# Side-chain swaps in a minibinder for a pyridoxamine 5'-phosphate oxidase domain protein

The target, a pyridoxamine 5'-phosphate oxidase N-terminal domain-containing protein from Candidatus Tectomicrobia: MAVPIPESHMRLLTEPIIAHLATIMPDGRPQVNPVWCDYDGTNVRVNAADDRQKSRNMVKRHYATVFLADGPYFWMEIRGRVIDVTKDGAMDHMHVMAKKYTGRDRYTPLREGETRVMYTIDPERVVVFGS

The starting 82-residue minibinder: DSNAPEIVFAETVKVKYNGKDYYVAVTITKKGNKYTANFFIFPADGKDSLYILFFFPIEWEGDGDFDDFDFDFEDILDFIFI

Predicted structure:
């Protein structure tokens, strides 16, 4: 069951703040990438082209940490588990994300034939800092 | 997408400090002439490697060629663990 996001830090998920996604590499080291994310009221969602290393990481090792900060003294760490991996609706999700982060109604793919995958991350633990 | 920061560096290294191993992940983004480095410290003890022990950002402005970053990770860990 997903841990709730503290109201004190919810804006870190709803405002267009670039998240930092940590995933596990084959050798066990974390890989950290800036990503867009959103929150569906229960889970954090991220989106990636299926040929990226972070995508392979999340398919093989189902743990992910989502870190959101507004400066060094206000941040939230969401330690989660990838509970769903789907292409269904992934482009529609990118359009939602484009609206959140750029204000545009539609995402324009960077490459022809790009395959988007939506990753749903269940918060298992949330750690916050600041007020 | 002119407002998106550009990723100019991303690396995770394993660093031994005071007899313990850590992963130090750094991402550097550039927007205009402004750089932001985000540092993440994780345990490297072979278990739960995705909890963040420490986070800090550094910002600076640059106008020259970016070629390489050569961070002194021991100095960074000294700063964190004093």
């Amino acid at each position: 069951m997903a841990v709730p996001i503290p109201e004190s830090h919810m804006r870190l998920l709803t405002e267009p703040i670039i998240a930092h996604l940590a995933t596990i590499m084959p050798d066990g080291r974390p890989q950290v990438n800036p990503v867009w994310c959103d929150y569906d009221g229960t889970n954090v969602r991220v989106n990636a082209a299926d040929d990226r290393q972070k995508s392979r990481n999340m398919v093989k090792r189902h743990y992910a940490t989502v870190f959101l900060a507004d400066g060094p003294y206000f941040w939230m760490e969401i330690r989660g588990r990838v509970i769903d991996v789907t292409k269904d609706g992934a482009m529609d999700h990118m359009h939602v994300m484009a609206k959140k982060y750029t204000g545009r109604d539609r995402y324009t793919p960077l490459r022809e034939g790009e395959t988007r995958v939506m990753y749903t991350i269940d918060p298992e633990r949330v750690v916050v800092f600041g007020s | 997408d002119s407002n998106a920061p550009e990723i100019v560096f991303a690396e995770t290294v394993k660093v031994k400090y005071n007899g313990k191993d850590y992963y130090v992940a750094v991402t550097i983004t550039k927007k205009g002439n402004k750089y932001t480095a985000n540092f993440f410290i994780f345990p490297a003890d072979g278990k739960d490697s995705l909890y963040i022990l420490f986070f800090f950002p550094i910002e600076w402005e640059g106008d020259g060629d970016f070629d390489d970053f050569d961070f002194d990770f021991e100095d960074i860990l000294d700063f964190i663990f004093i």

The target site is mostly β-strand, with nonpolar residues such as Ala22, Pro30, Val32 and Phe67 alongside His20 and the charged Arg29, Glu77 and Arg79. All structures and binding effects here come from computation, not experiment.

Each variant is built from, and compared with, the best design so far. Swaps always name binder residues.

## Ser49Tyr and Ile52His

Ser49 has no lasting target contact, while its loop neighbour Ile52 rests on target Phe67 and Glu77. What do Ser49Tyr and Ile52His do?

Prediction: The modelled interaction gets weaker. His52 keeps the old contacts, reaches target Trp75 and adds a hydrogen bond to Glu77, while Tyr49 finds no partner. A polar ring may suit Phe67 less well than isoleucine, but either swap could be responsible.

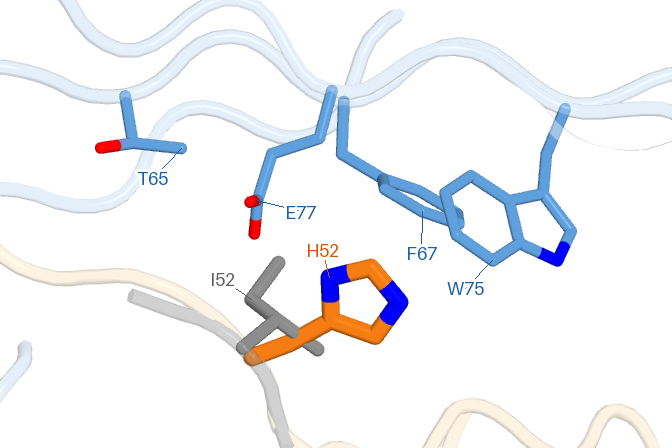
Ile52His near target Phe67, Trp75 and Glu77, with the old side chain gray, the new one orange and target residues blue. The close-ups each come from a single predicted structure, whose polar contacts are dashed; a bond that most other predictions lack is treated as absent in the text.

## Ala10Ser and Tyr51His

Strand residue Ala10 makes no steady contact, and loop residue Tyr51 lies against target Arg79. How do Ala10Ser and Tyr51His fare?

Prediction: They are expected to enhance affinity, and both are carried forward. His51 still lies against Arg79 and now hydrogen-bonds to it, while Ser10 grazes target Val32. Binder Thr27 trades packing on Val32 for a hydrogen bond to its backbone. Histidine plausibly suits this charged patch, though its contribution is not isolated.

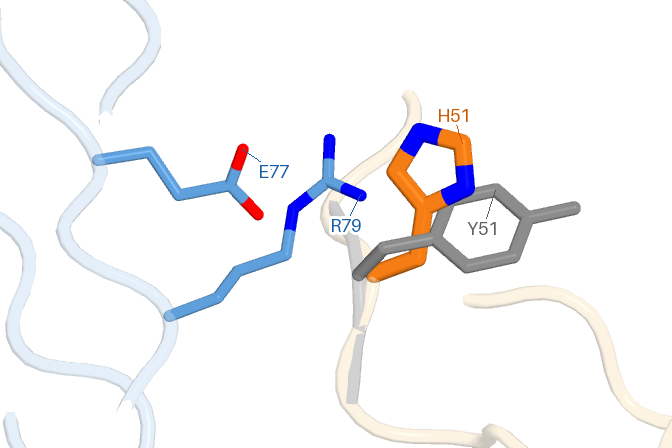
Tyr51His beside target Glu77 and Arg79.

## Ala25Gly and Thr27Asp

On the binder's second strand, Ala25 brushes target Val32 and Thr27 hydrogen-bonds to its backbone. What follows from Ala25Gly and Thr27Asp?

Prediction: Expected affinity falls sharply, and the binder cannot be placed reliably. Glycine may loosen the strand, and aspartate would bring a charge against a nonpolar side chain.

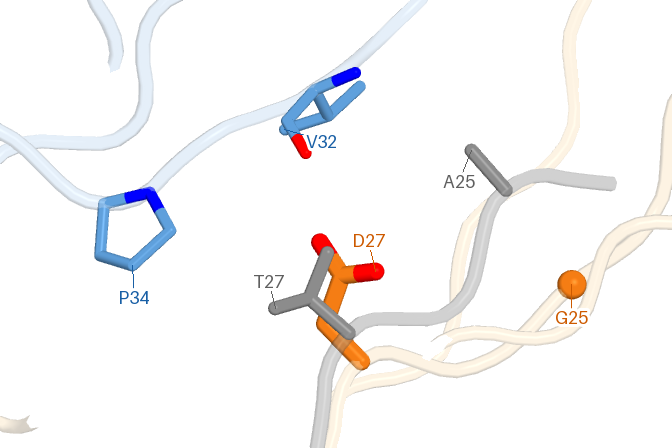
Thr27Asp and Ala25Gly, laid onto the earlier pose, near target Val32 and Pro34.

## Ile7Thr, Phe40Trp and Phe55Leu

Loop residue Ile7 touches target Pro34. From the binder's sheet, Phe40 covers target His20, Val32 and Phe67, and Phe55 meets Phe67 and Ala69. What if all three change?

Prediction: The modelled interaction gets much weaker. Trp40 keeps the same partners, but Thr7 only skims Pro34 and Leu55 loses Ala69. Contacts with target His20 and Pro72 from elsewhere in the binder also disappear. Thinner nonpolar packing is a likely cause, and the bulkier tryptophan may contribute.

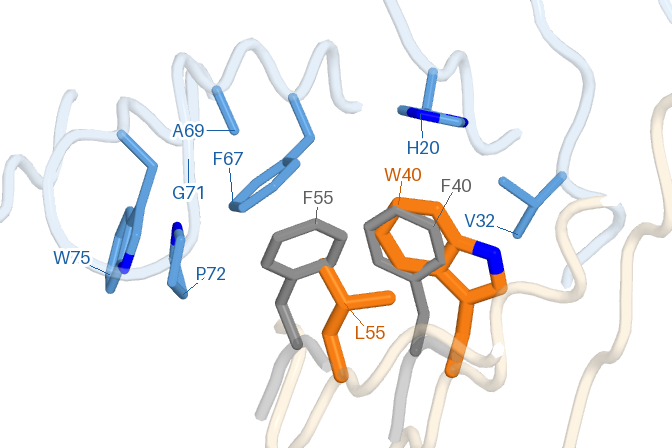
Phe40Trp and Phe55Leu near target His20, Val32, Phe67 and Ala69.

## Thr27Ile and Phe55Val

Thr27 bonds to the backbone of target Val32, and Phe55 spans target Phe67 and Ala69. How does the design respond to two branched, nonpolar replacements?

Prediction: The pair is expected to reduce affinity. Ile27 packs against Val32 without the hydrogen bond, Val55 reaches only Phe67, and binder Asn38 leaves target His20. Like leucine, valine seems too short to cover what the ring did, although neither is tested alone.

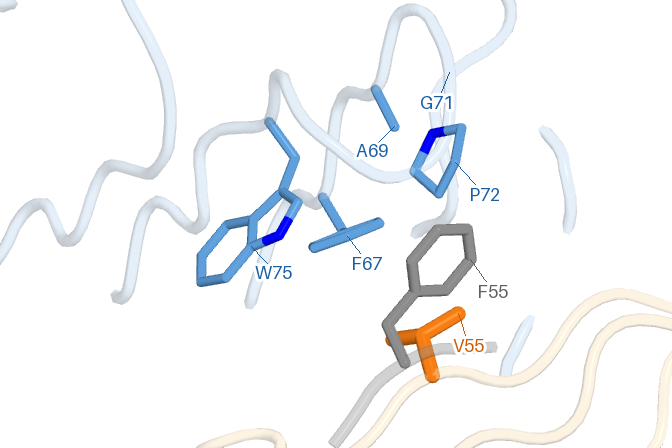
Phe55Val near target Phe67 and Ala69.

## Phe40Met and Phe42Tyr

These rings share the third strand, Phe40 against target His20, Val32 and Phe67, and Phe42 against Ala22, Pro30 and Val32. What happens with Phe40Met and Phe42Tyr?

Prediction: A large drop in affinity is expected. Tyr42 keeps its partners, but Met40 loses Phe67, and binder Thr12 loses its packing on target Arg29 and Pro30 and its hydrogen bond to Pro30. New contacts with His20 and Ile24 apparently cannot compensate.

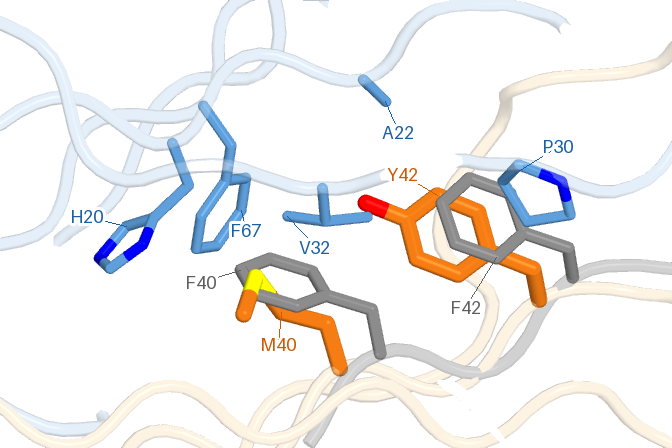
Phe42Tyr and Phe40Met among target His20, Ala22, Pro30, Val32 and Phe67.

## Lys14Ile and Phe42Glu

Lys14, on the first strand, just reaches target Arg29, while Phe42 sits on Ala22, Pro30 and Val32. What comes of Lys14Ile and Phe42Glu?

Prediction: The modelled interaction gets far weaker, with no dependable binding arrangement. Burying glutamate against three nonpolar residues is the likelier problem, since its charge would lose water without gaining a partner.

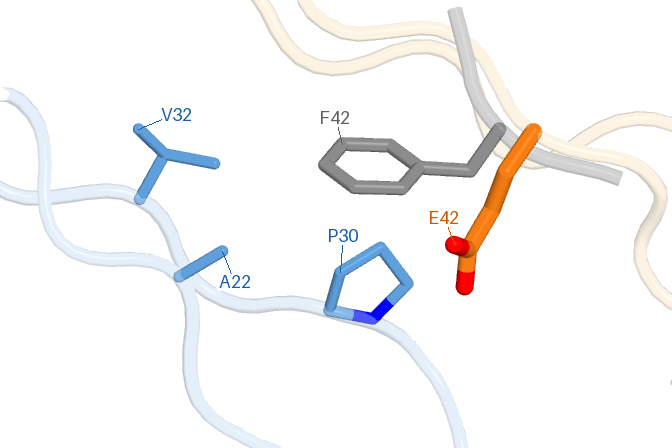
Phe42Glu, laid onto the earlier pose, near target Ala22, Pro30 and Val32.

## Phe42Tyr

This variant only adds a hydroxyl to the ring facing target Ala22, Pro30 and Val32. What is its effect?

Prediction: The swap is expected to reduce affinity. Tyr42 loses Ala22 here, and binder Leu50 loses its backbone hydrogen bond to target Thr65, although some new packing appears nearby. The hydroxyl probably fits this nonpolar patch poorly. The steeper fall when Phe40Met accompanies it suggests that methionine carries its own cost.

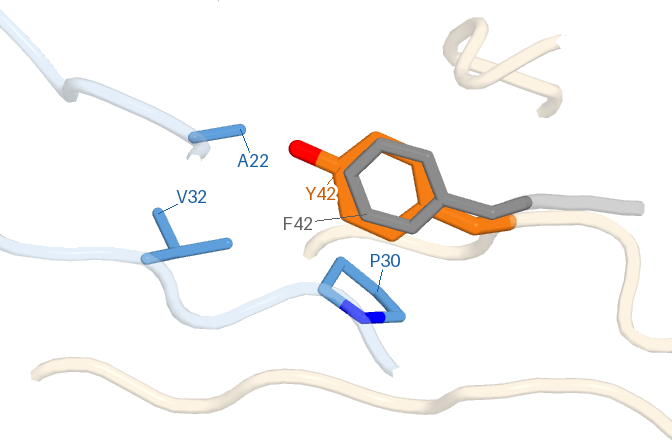
Phe42Tyr against target Ala22, Pro30 and Val32.

## Phe42Ile, Ile52Ser and Phe55Met

Phe42 covers target Ala22, Pro30 and Val32, while Ile52 and Phe55 both touch target Phe67. Where do these three swaps leave the design?

Prediction: Computed affinity is far lower, and no trustworthy pose emerges. Removing two rings and putting a small polar residue at position 52 probably strips away too much nonpolar surface.

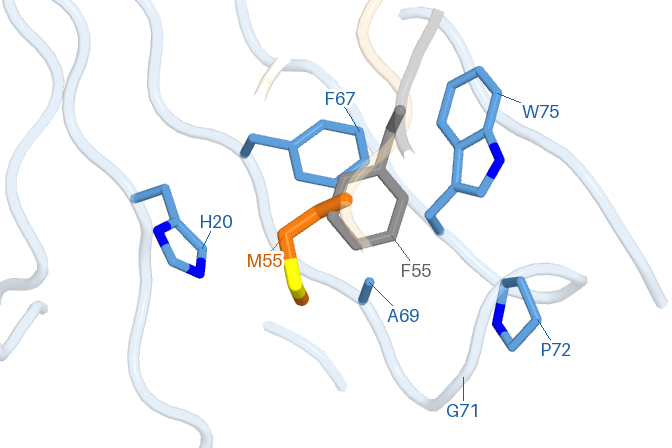
Phe55Met near target Phe67, Ala69 and Trp75.

## Leu50Ala

Loop residue Leu50 nestles among target Ala22, Thr23, Ile24, Pro30, Tyr63 and Ala64, and its backbone hydrogen-bonds to Thr65. What does trimming it to alanine do?

Prediction: The modelled interaction gets weaker. The backbone bond survives, but all the packing goes, which suggests that leucine contributes by filling this pocket.

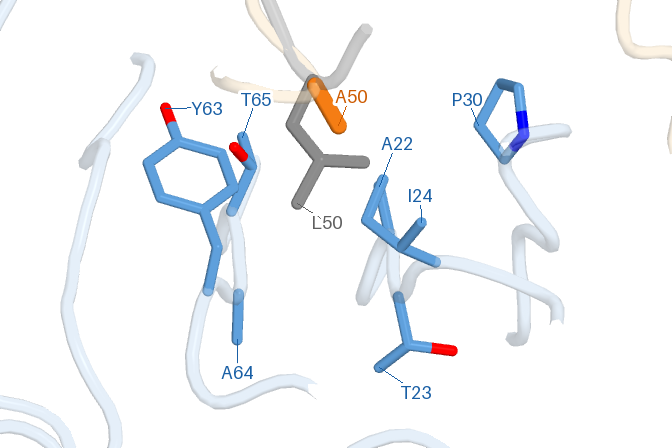
Leu50Ala among target Ala22, Ile24, Pro30, Tyr63 and Thr65.

## Tyr23Arg

Tyr23, on the second strand, lies against target Arg29 and Pro30. How does arginine do in its place?

Prediction: It is expected to reduce affinity greatly. Arg23 touches the same residues, and binder Ile52 stops packing on target Glu77. The contacts explain little, but repulsion from Arg29 and the loss of a flat ring against Pro30 are plausible causes.

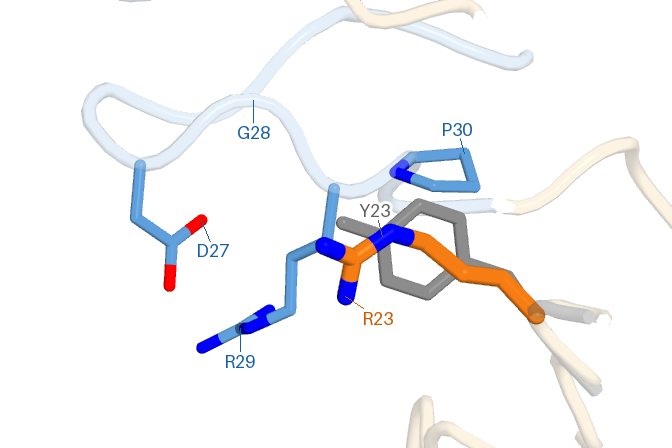
Tyr23Arg beside target Arg29 and Pro30.

## Ser49Pro

In the best design so far, loop residue Ser49 lightly touches target Ile24, Gly28 and Pro30. What does proline change?

Prediction: The modelled interaction gets stronger, and Pro49 is kept. It only brushes Ile24, but binder His51 gains a hydrogen bond to target Glu77. Proline restricts the backbone, so it may hold the loop in a shape that suits the target.

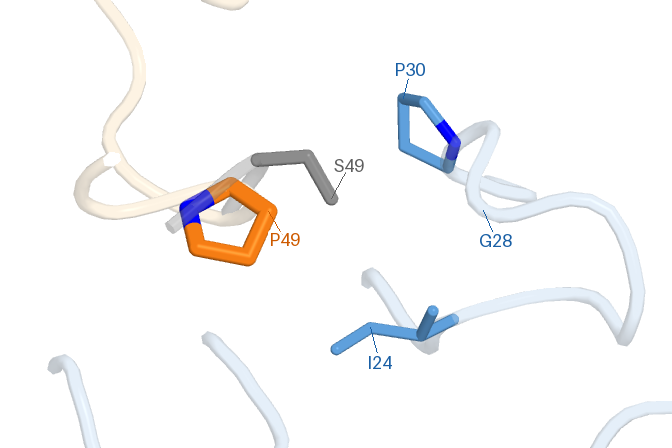
Ser49Pro near target Ile24, Gly28 and Pro30.

## Asp1Asn and Asn38Glu

Asp1, at the binder's tip, has no steady partner, and strand residue Asn38 rests on target His20. What results from Asp1Asn and Asn38Glu?

Prediction: Expected affinity goes down. Glu38 hydrogen-bonds to His20, Asn1 remains free, and binder Thr27 loses its bond to the backbone of target Val32. One bond is traded for another, so the contacts leave the decline unexplained.

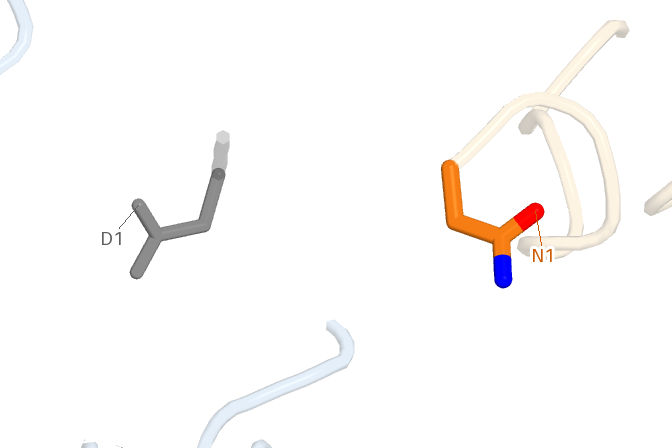
Asp1Asn, with the old binder laid onto the new pose and no target residue close enough to draw.

## Val13Glu, Ala25Met and Phe40Ile

In the binder's sheet, Val13 grazes target Arg29, Ala25 grazes Val32, and Phe40 covers His20, Val32 and Phe67. How do the three swaps play out?

Prediction: The modelled interaction weakens greatly. Met25 packs on Pro30 and Val32, and binder Asp48 gains a salt bridge to target Arg79. However, Glu13 finds no partner, Ile40 keeps only Val32, and binder Thr12 loses its hydrogen bonds to target Arg29 and Pro30. Losing the ring and those bonds probably outweighs the gains.

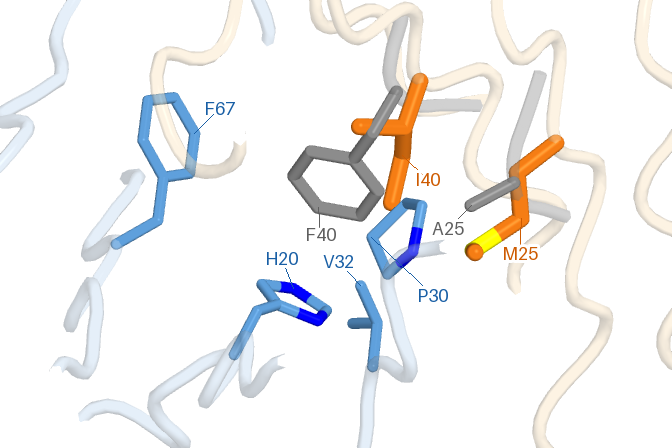
Phe40Ile and Ala25Met near target His20, Pro30, Val32 and Phe67.

## Asp48Asn and Leu50Glu

Loop residue Asp48 is in faint contact with target Arg79, and Leu50 fills the pocket between Ala22, Ile24 and Tyr63. What do Asp48Asn and Leu50Glu bring?

Prediction: They are expected to reduce affinity. Asn48 has no steady contact, and Glu50 keeps its backbone bond to target Thr65 but packs only on Ile24 and Ala64. Binder His51 shifts its hydrogen bond from Glu77 to Arg79. As with alanine, an underfilled pocket is a likely cause, now with a charge added.

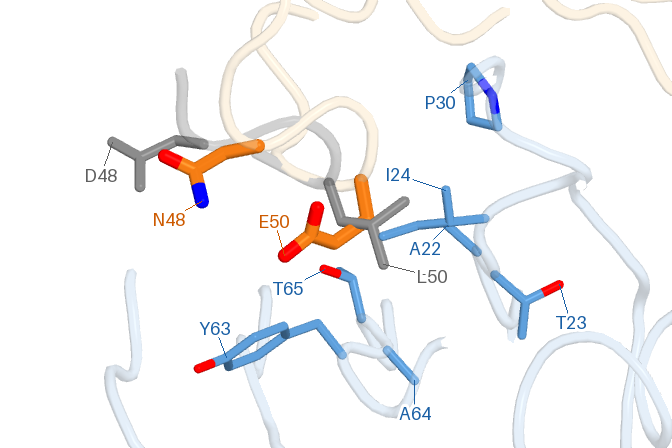
Leu50Glu and Asp48Asn near target Ile24, Ala64 and Thr65.

## Ile7Pro, Phe54Arg and Asp75Glu

Loop residue Ile7 touches target Pro34, while Phe54 in a strand and Asp75 in the helix have no steady target contact. What is the combined effect of these swaps?

Prediction: The modelled interaction gets stronger, and all three are kept. Pro7 stays on Pro34, and Arg54 and Glu75 remain off the interface. Binder Ala4 now meets target Ile18 and Val35, while Thr27 reverts from hydrogen bonding to packing on Val32. Proline may steer the N-terminal segment toward the target, though no swap can be credited separately.

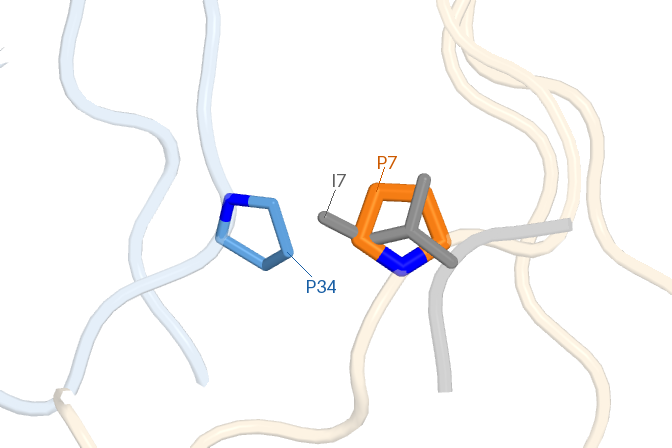
Ile7Pro against target Pro34.

## What this target wants from a binder

The best design overall combines Ile7Pro, Ala10Ser, Ser49Pro, Tyr51His, Phe54Arg and Asp75Glu: DSNAPEPVFSETVKVKYNGKDYYVAVTITKKGNKYTANFFIFPADGKDPLHILRFFPIEWEGDGDFDDFDFDFEEILDFIFI

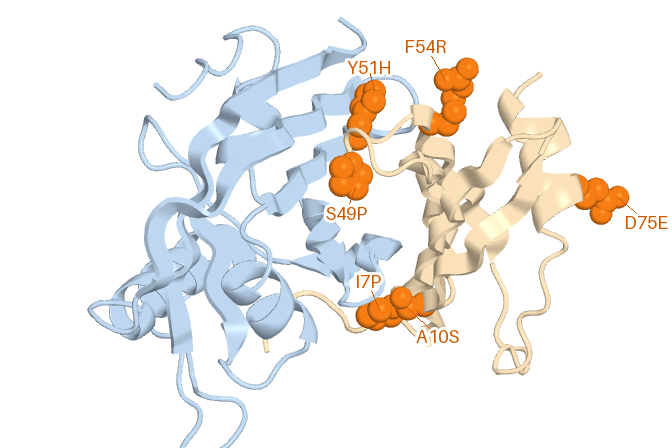
The final complex, target pale blue and binder pale orange, with side chains that differ from the start as orange spheres.

Its predicted affinity is far above that of the start, and its interface is modelled with confidence. The binder's N-terminal segment now lies along the target, with Asp1 forming salt bridges to target Arg52 and Lys54.

The predictions favor a nonpolar centre: Phe42 on target Ala22, Pro30 and Val32, Leu50 in the pocket by Ile24, and Tyr23 against Arg29 and Pro30. Single swaps support each of these. Combined swaps also point to keeping Phe40, Ile52 and Phe55 around target Phe67.

At the edges, they favor Thr12 bonding to the backbone of target Arg29 and Pro30, and His51 beside Glu77 and Arg79. Proline is favored at loop position 49 and, less certainly, at position 7.

They disfavor shrinking the central side chains, putting a hydroxyl or charge on the nonpolar patches, and placing arginine beside target Arg29. An extra hydrogen bond or salt bridge is not expected to make up for lost packing.